Client: My target is a PIN domain nuclease from Pseudomonadota, possibly just one domain of the protein.

Target sequence: MDMRYVPDTNALIYLLDNRLAQPFPPGQYGYSVITEIELLSWPKMQPQTEGHCRDLLATMHRIELDAPIRETTITLRREHRLKLPDALIAACAIHFDAILLTNDQRLSNIPDLHCQPLELKSA

Starting minibinder: MKSARELYELIMNNENYYEENEEEVRRLAERYAEEAIEELEEEGSEEAERMKKAIKFAQRGAHEDKQGMAQLLSPLVSYELAKEEEQ

Here is the predicted structure of the unmutated complex.
Amino acid sequence: MDMRYVPDTNALIYLLDNRLAQPFPPGQYGYSVITEIELLSWPKMQPQTEGHCRDLLATMHRIELDAPIRETTITLRREHRLKLPDALIAACAIHFDAILLTNDQRLSNIPDLHCQPLELKSA
Amino acid sequence: MKSARELYELIMNNENYYEENEEEVRRLAERYAEEAIEELEEEGSEEAERMKKAIKFAQRGAHEDKQGMAQLLSPLVSYELAKEEEQ
């Protein structure tokens, strides 16, 4: 598998809410189980919206939290004081040498992590 | 005849291209989507199934505006690139 991109939870929300000025770029996609949990546990989730979220996730590879990813997560938390969900998603992207689609500027300072910001439509 | 990649780049890099060529862009994108879905169904791998689902997901909004069309063209470009890598 040649995974190119890992979106964070907000990136998926922006896509589903039609808030992106540009589409997700061409390439292969993966998502972390943490992103799945955060997305599907959103308060006030409507049944139709849940179906759309599951359909979107079905277009991507589900990344399991195996030992290498867990070890990288531990290191990221120690060295960069990341909250657990952020550290897990960053570790997933690092593991696959993929680009993390995120607007969180705190993550752009992690040396082994390649981040790409998302342009949003004008309010 | 323009490929999905060429259409994608024209739409993304030229502000008025979609509005000036909407009927042709929509026709070609739909044709490429139908062809890709048939080819991916025959392949049947997990990766092919995910790519097929990405194209079908994007088809839902493709006719609404330029952004919806770009969202459909993106997975079609992914498929073209994947096919080029197979030699």

Where does the binder sit?

Consultant: Its helices 1 and 4 meet the target loop from L20 to G27, while helix 3 lies against target D55 to H61, a helix running into a strand. All structures here are predictions, and effects on binding are estimated from them, never measured. Each step is compared with the parent, the best design so far.

Client: What does the binder swap E47D do, in helix 3?

Consultant: Predicted affinity is essentially unchanged. E47 only grazes target M1, and the shorter aspartate has no steady contact, so there seems little to lose. The parent stays.

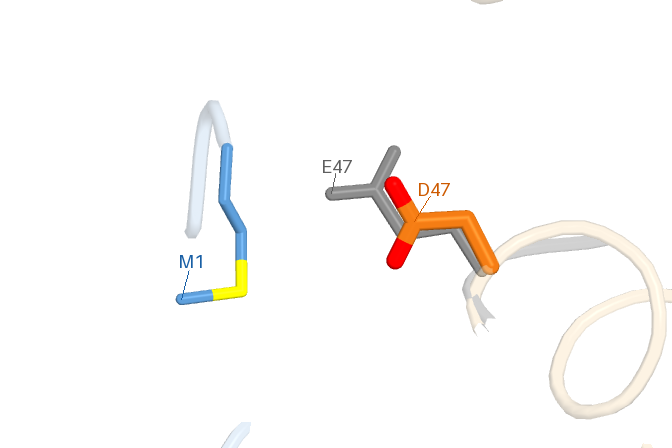
E47D beside target M1, with the old side chain gray, the new one orange and target residues blue. Here and below, any dashes link polar atoms that lie close in one sampled model; the text follows the consensus of the predictions, so the two can differ.

Client: And E47N/A54I, both in helix 3?

Consultant: Predicted affinity decreases sharply, and no reliable binding pose emerges. In the parent, A54 rests against target T59, where a branched isoleucine may not fit, though this pair alone cannot assign blame.

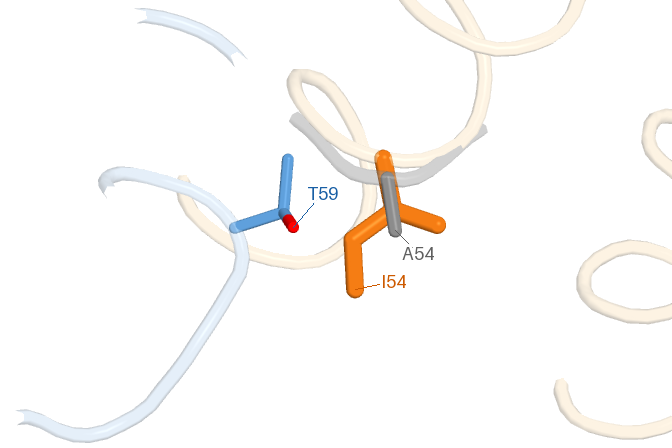
A54I with target T59.

Client: What about Y8L/A70F/S74W, across helices 1 and 4?

Consultant: There is a large decrease in predicted affinity, with no dependable pose. Originally Y8 lies against target P23 and P26, A70 touches P23, and S74 hydrogen-bonds to the backbone of target F24. The swaps remove one ring and add bulky ones elsewhere, plausibly spoiling the fit around that loop.

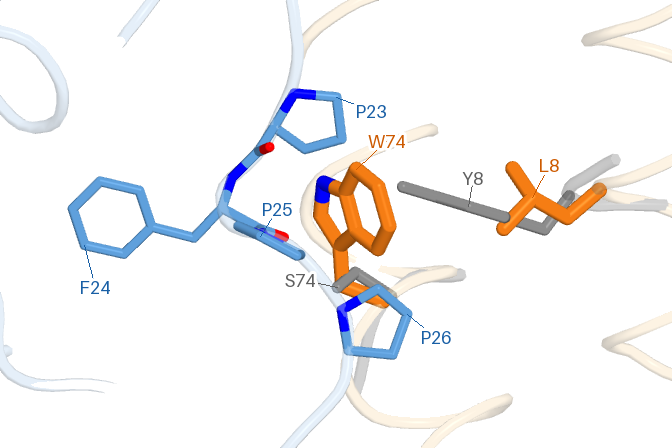
S74W and Y8L with target P23, F24, P25 and P26, the variant overlaid on the parent's pose.

Client: How does E47N fare alone?

Consultant: Predicted affinity holds about level, and the parent stays. A faint touch on target M1 gives way to one on target Q28. That points to A54I as the trouble in the earlier pair.

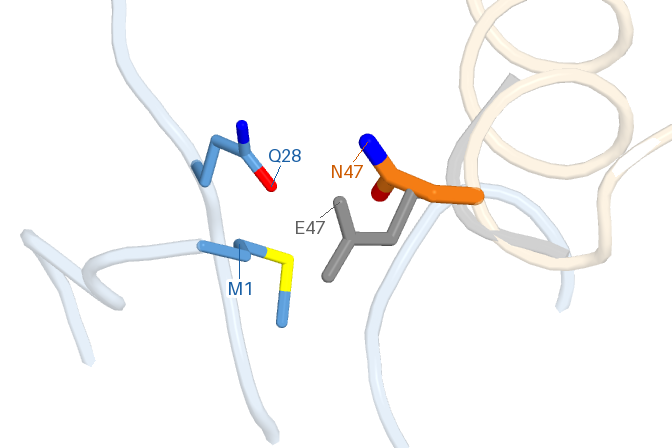
E47N with target M1 and Q28.

Client: What happens with E47P/F57T/S74V?

Consultant: Predicted affinity decreases steeply, and the binder's placement becomes uncertain. Proline can disturb a helix, threonine lacks the ring that F57 sets against target D55 and L56, and valine has no hydroxyl for the target F24 backbone. Any could contribute.

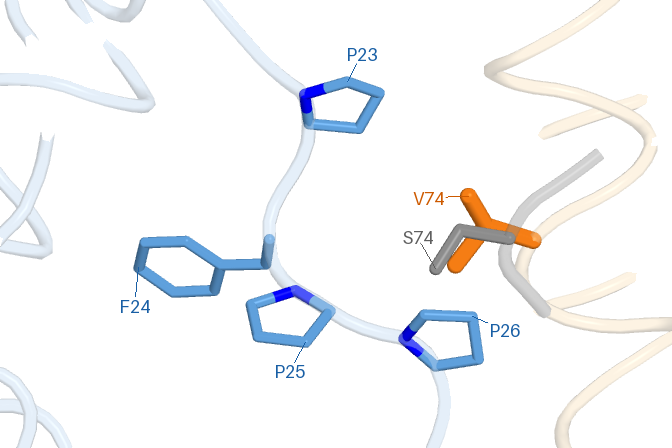
S74V with target P23, F24, P25 and P26.

Client: And F57T by itself?

Consultant: That alone decreases predicted affinity greatly, again without a trustworthy pose. The phenylalanine probably anchors helix 3 by covering target D55 and L56, a job a short, polar threonine would do poorly.

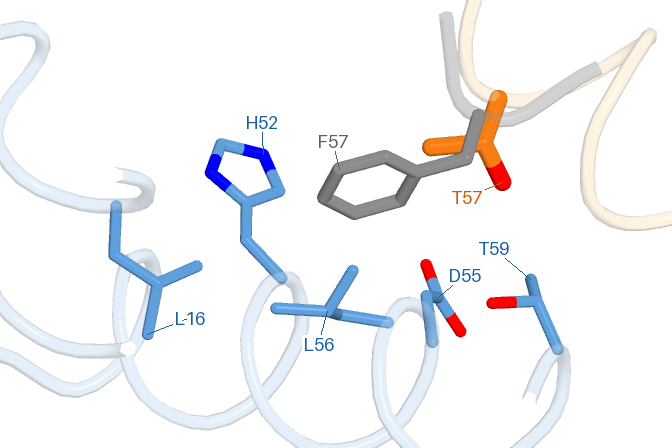
F57T with target L16, H52, D55, L56 and T59.

Client: What does E23D do, in helix 2?

Consultant: It leaves predicted affinity about where it is. Neither side chain steadily contacts the target, and the charge is conserved. The parent is retained.

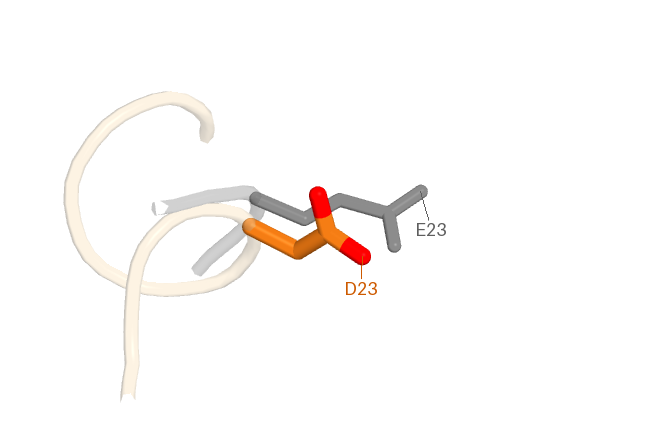
E23D, with no target residue near enough to draw.

Client: How about E47D/R50Q/A70S?

Consultant: Predicted affinity decreases by a wide margin. R50 lies along target T59, M60 and H61. Glutamine keeps T59 and M60 and adds a hydrogen bond to the M60 backbone, but misses H61, which binder D47 only brushes. S70 still meets target P23, though with a polar group. Since E47D alone is neutral, I suspect R50Q, A70S or both.

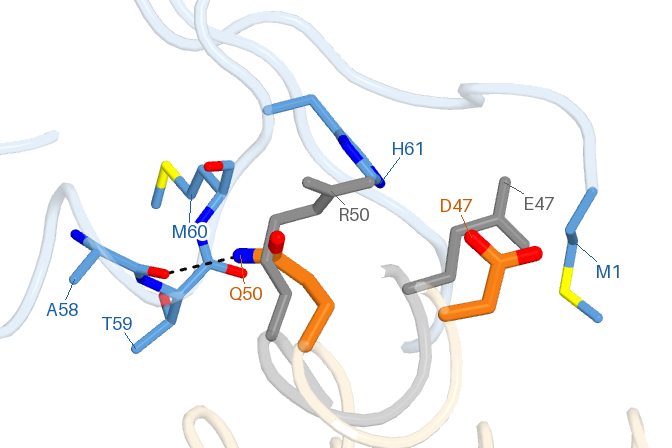
R50Q and E47D with target M1, A58, T59, M60 and H61.

Client: And F57G/Q67L, in helices 3 and 4?

Consultant: The decrease in predicted affinity is large. Glycine gives up the contacts of F57. L67 settles against target A21, Q22 and P23, but forfeits the glutamine's hydrogen bond to the target L20 backbone. Binder K53 also leaves target A58, and binder Q71 leaves target P23. Losing the ring fits the F57T result, although Q67L may share responsibility.

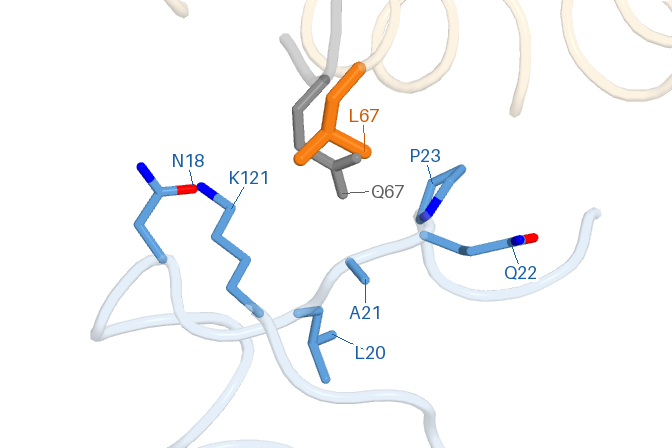
Q67L with target N18, L20, A21, Q22, P23 and K121.

Client: What comes of M12L, in helix 1?

Consultant: Predicted affinity increases, making this the new parent. Methionine presses against target Q22 and P23, whereas leucine only skims them, so the contacts don't explain the gain. Leucine is less flexible and suits helices, which might help.

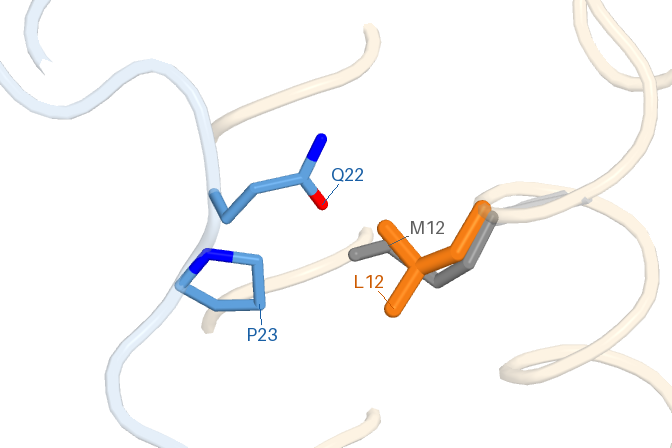
M12L with target Q22 and P23.

Client: What about M51L/K53A/A82L?

Consultant: This increases predicted affinity, and all three swaps carry forward. Position 51 has no steady target contact either way. A53 keeps target T59 but gives up the lysine's contact with A58. L82, in helix 4, reaches target M1, which alanine does not, a natural pairing of hydrophobic side chains. Binder E85 also gains M1, and binder F57 gains target L15. The broader packing may explain the gain, but no single swap can take credit.

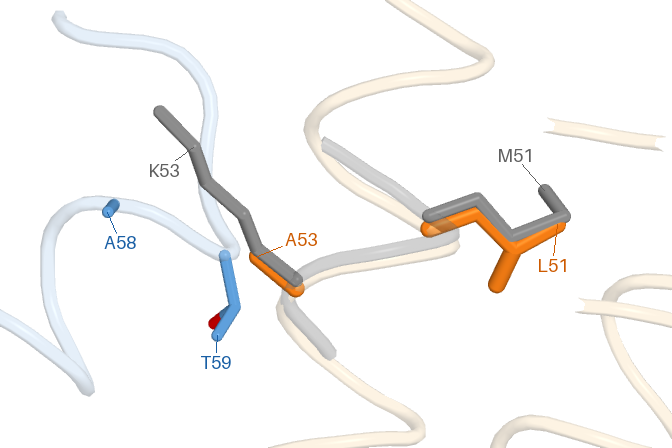
K53A and M51L with target A58 and T59.

Client: And A70M/E85Y, both in helix 4?

Consultant: Predicted affinity decreases heavily. M70 still meets target P23, but Y85 merely grazes target D2, whereas E85 lies against M1. Binder L82 loses M1 too, and binder E47 loses target Q28. The larger side chains may displace the helix, though their effects aren't separable.

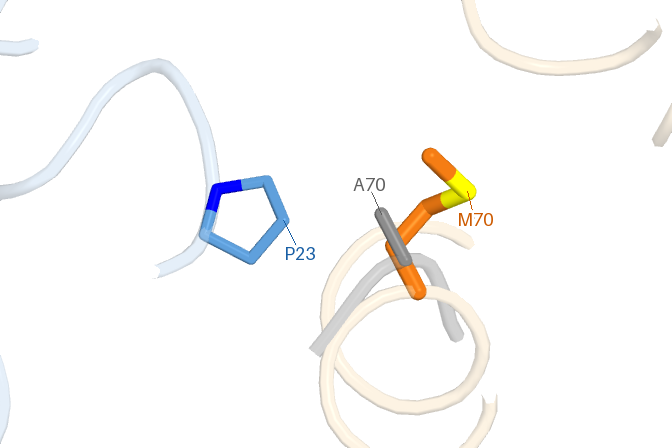
A70M with target P23.

Client: What does A54V do?

Consultant: It brings a steep decrease in predicted affinity, and no convincing pose. Together with the isoleucine result, this suggests that A54 sits too close to target T59 to accommodate a branched side chain.

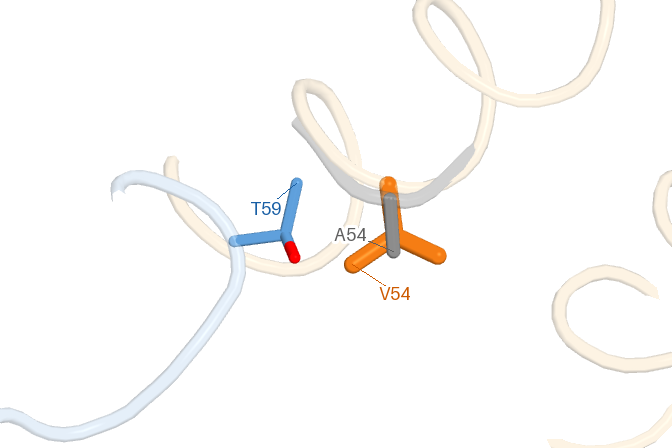
A54V with target T59.

Client: How does A53E/L82V compare?

Consultant: Predicted affinity decreases markedly. E53 still touches target T59 and V82 still touches target M1, but binder E47 loses target Q28 and binder F57 loses target L15. Both new residues favor helices less than those they replace, so a subtle shift is conceivable. The cause remains unresolved.

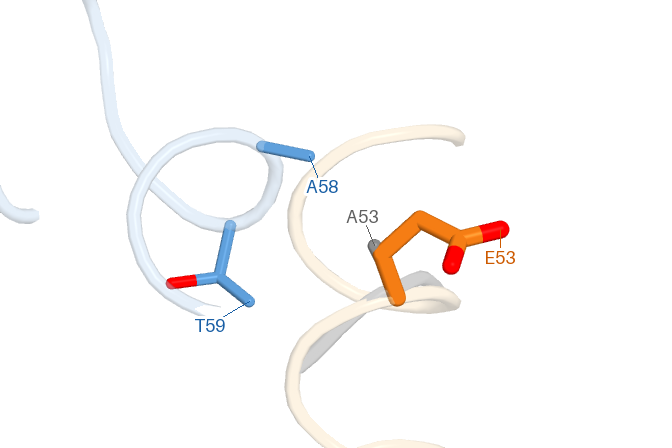
A53E with target A58 and T59.

Client: And E47W/R50D/S74Q?

Consultant: A major decrease in predicted affinity follows, with no reliable placement. In this parent, E47 hydrogen-bonds to the target M1 backbone and rests on Q28, where tryptophan would be much bulkier. Aspartate reverses the charge of R50 and shortens its reach along target T59 to H61. Glutamine may be too long to reproduce the serine's bond to target F24. All are possible culprits.

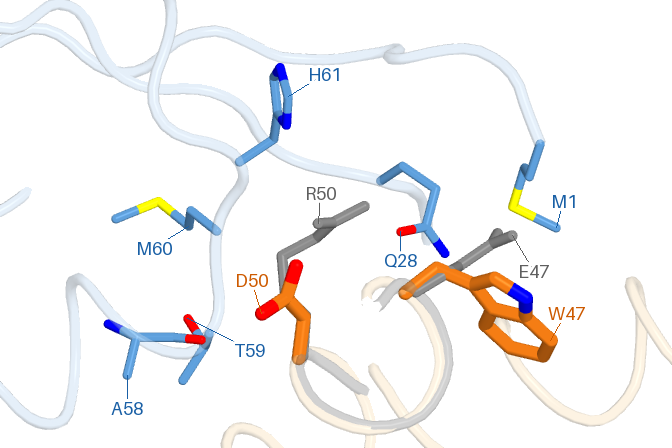
R50D and E47W with target M1, Q28, A58, T59, M60 and H61, the variant overlaid on the parent's pose.

Client: What about E19D/P75S, in helices 2 and 4?

Consultant: Predicted affinity increases, and the pair joins the parent. Neither position steadily touches the target before or after. Elsewhere, binder D65 gains a hydrogen bond to target N18 and a salt bridge to target K121, and binder Q67 meets target A21. Binder F57 loses target L15, and binder R60 loses its packing against target D55. Removing a proline may let helix 4 settle differently, but E19D could contribute too.

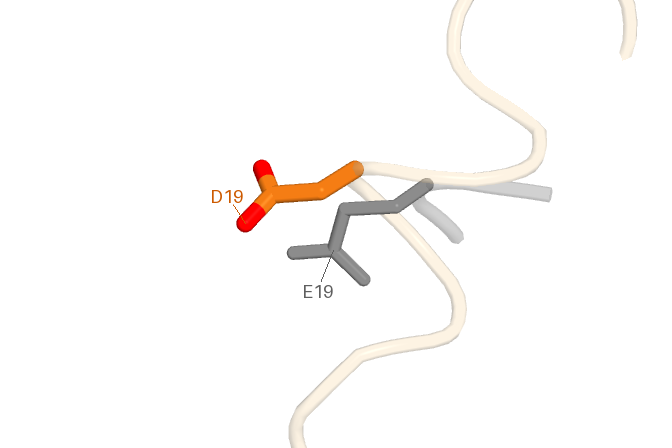
E19D, with no target residue within drawing range.

Client: What happens with R26M/Y32H/E64K?

Consultant: Predicted affinity decreases substantially. Positions 26 and 32, in helix 2, have no steady target contact either way, and K64 loses the glutamate's slight touch on target N18. Binder D65 loses its bonds to target N18 and K121, and binder A54 leaves target T59. Binder Y8, R50 and A53 gain contacts with target F24, H61 and A58 respectively, without compensating. The new lysine might compete with K121 for D65, or the helix 2 swaps might alter the fold.

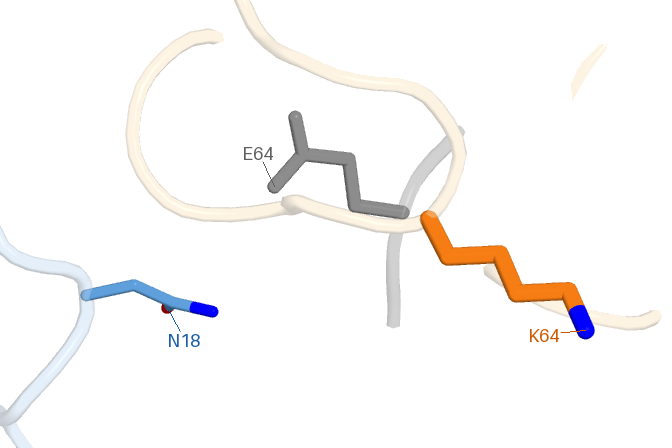
E64K with target N18.

Client: Which design comes out best overall?

Consultant: The one carrying M12L/E19D/M51L/K53A/P75S/A82L. Its predicted affinity is far above the start's, and its interface is modelled with confidence.

Final sequence: MKSARELYELILNNENYYDENEEEVRRLAERYAEEAIEELEEEGSEEAERLKAAIKFAQRGAHEDKQGMAQLLSSLVSYELLKEEEQ

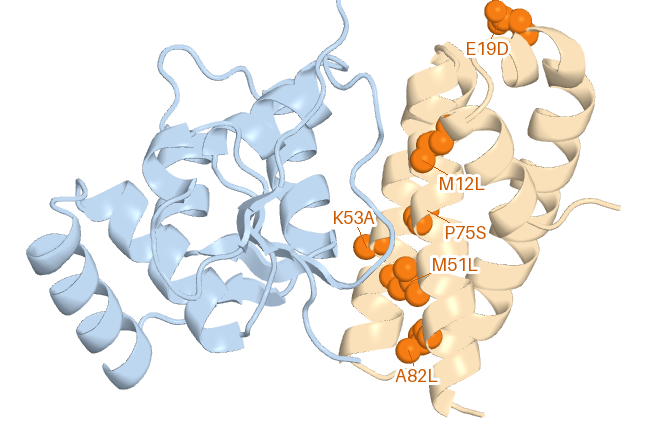
The final complex, with the target pale blue, the binder pale orange and side chains that differ from the start as orange spheres.

Client: So what does this target want from a binder?

Consultant: On helix 3, the predictions favor a large aromatic at 57, covering target L16, H52, D55, L56 and T59, and a small alanine at 54 against T59. These have the clearest support, from single swaps. The best design also has R50 stretched along target T59 to H61, and R60 forming a salt bridge with target D55.

Around the target's proline-rich loop, they favor leucine over methionine at 12. They also appear to favor keeping Y8 against target P23 and P26, a compact A70, and S74 bonded to the target F24 backbone, though those positions change only in combinations.

At the edges, the favored design places L82, E85 and E47 against target M1, and an acidic D65 by target N18 and K121. Its proline-free helix 4 suggests that residues outside the interface can matter too.

The predictions argue against shrinking F57 or putting branched side chains at 54. More tentatively, avoid bulk at 70 and 74, a shorter side chain at 50, and a positive charge beside binder D65.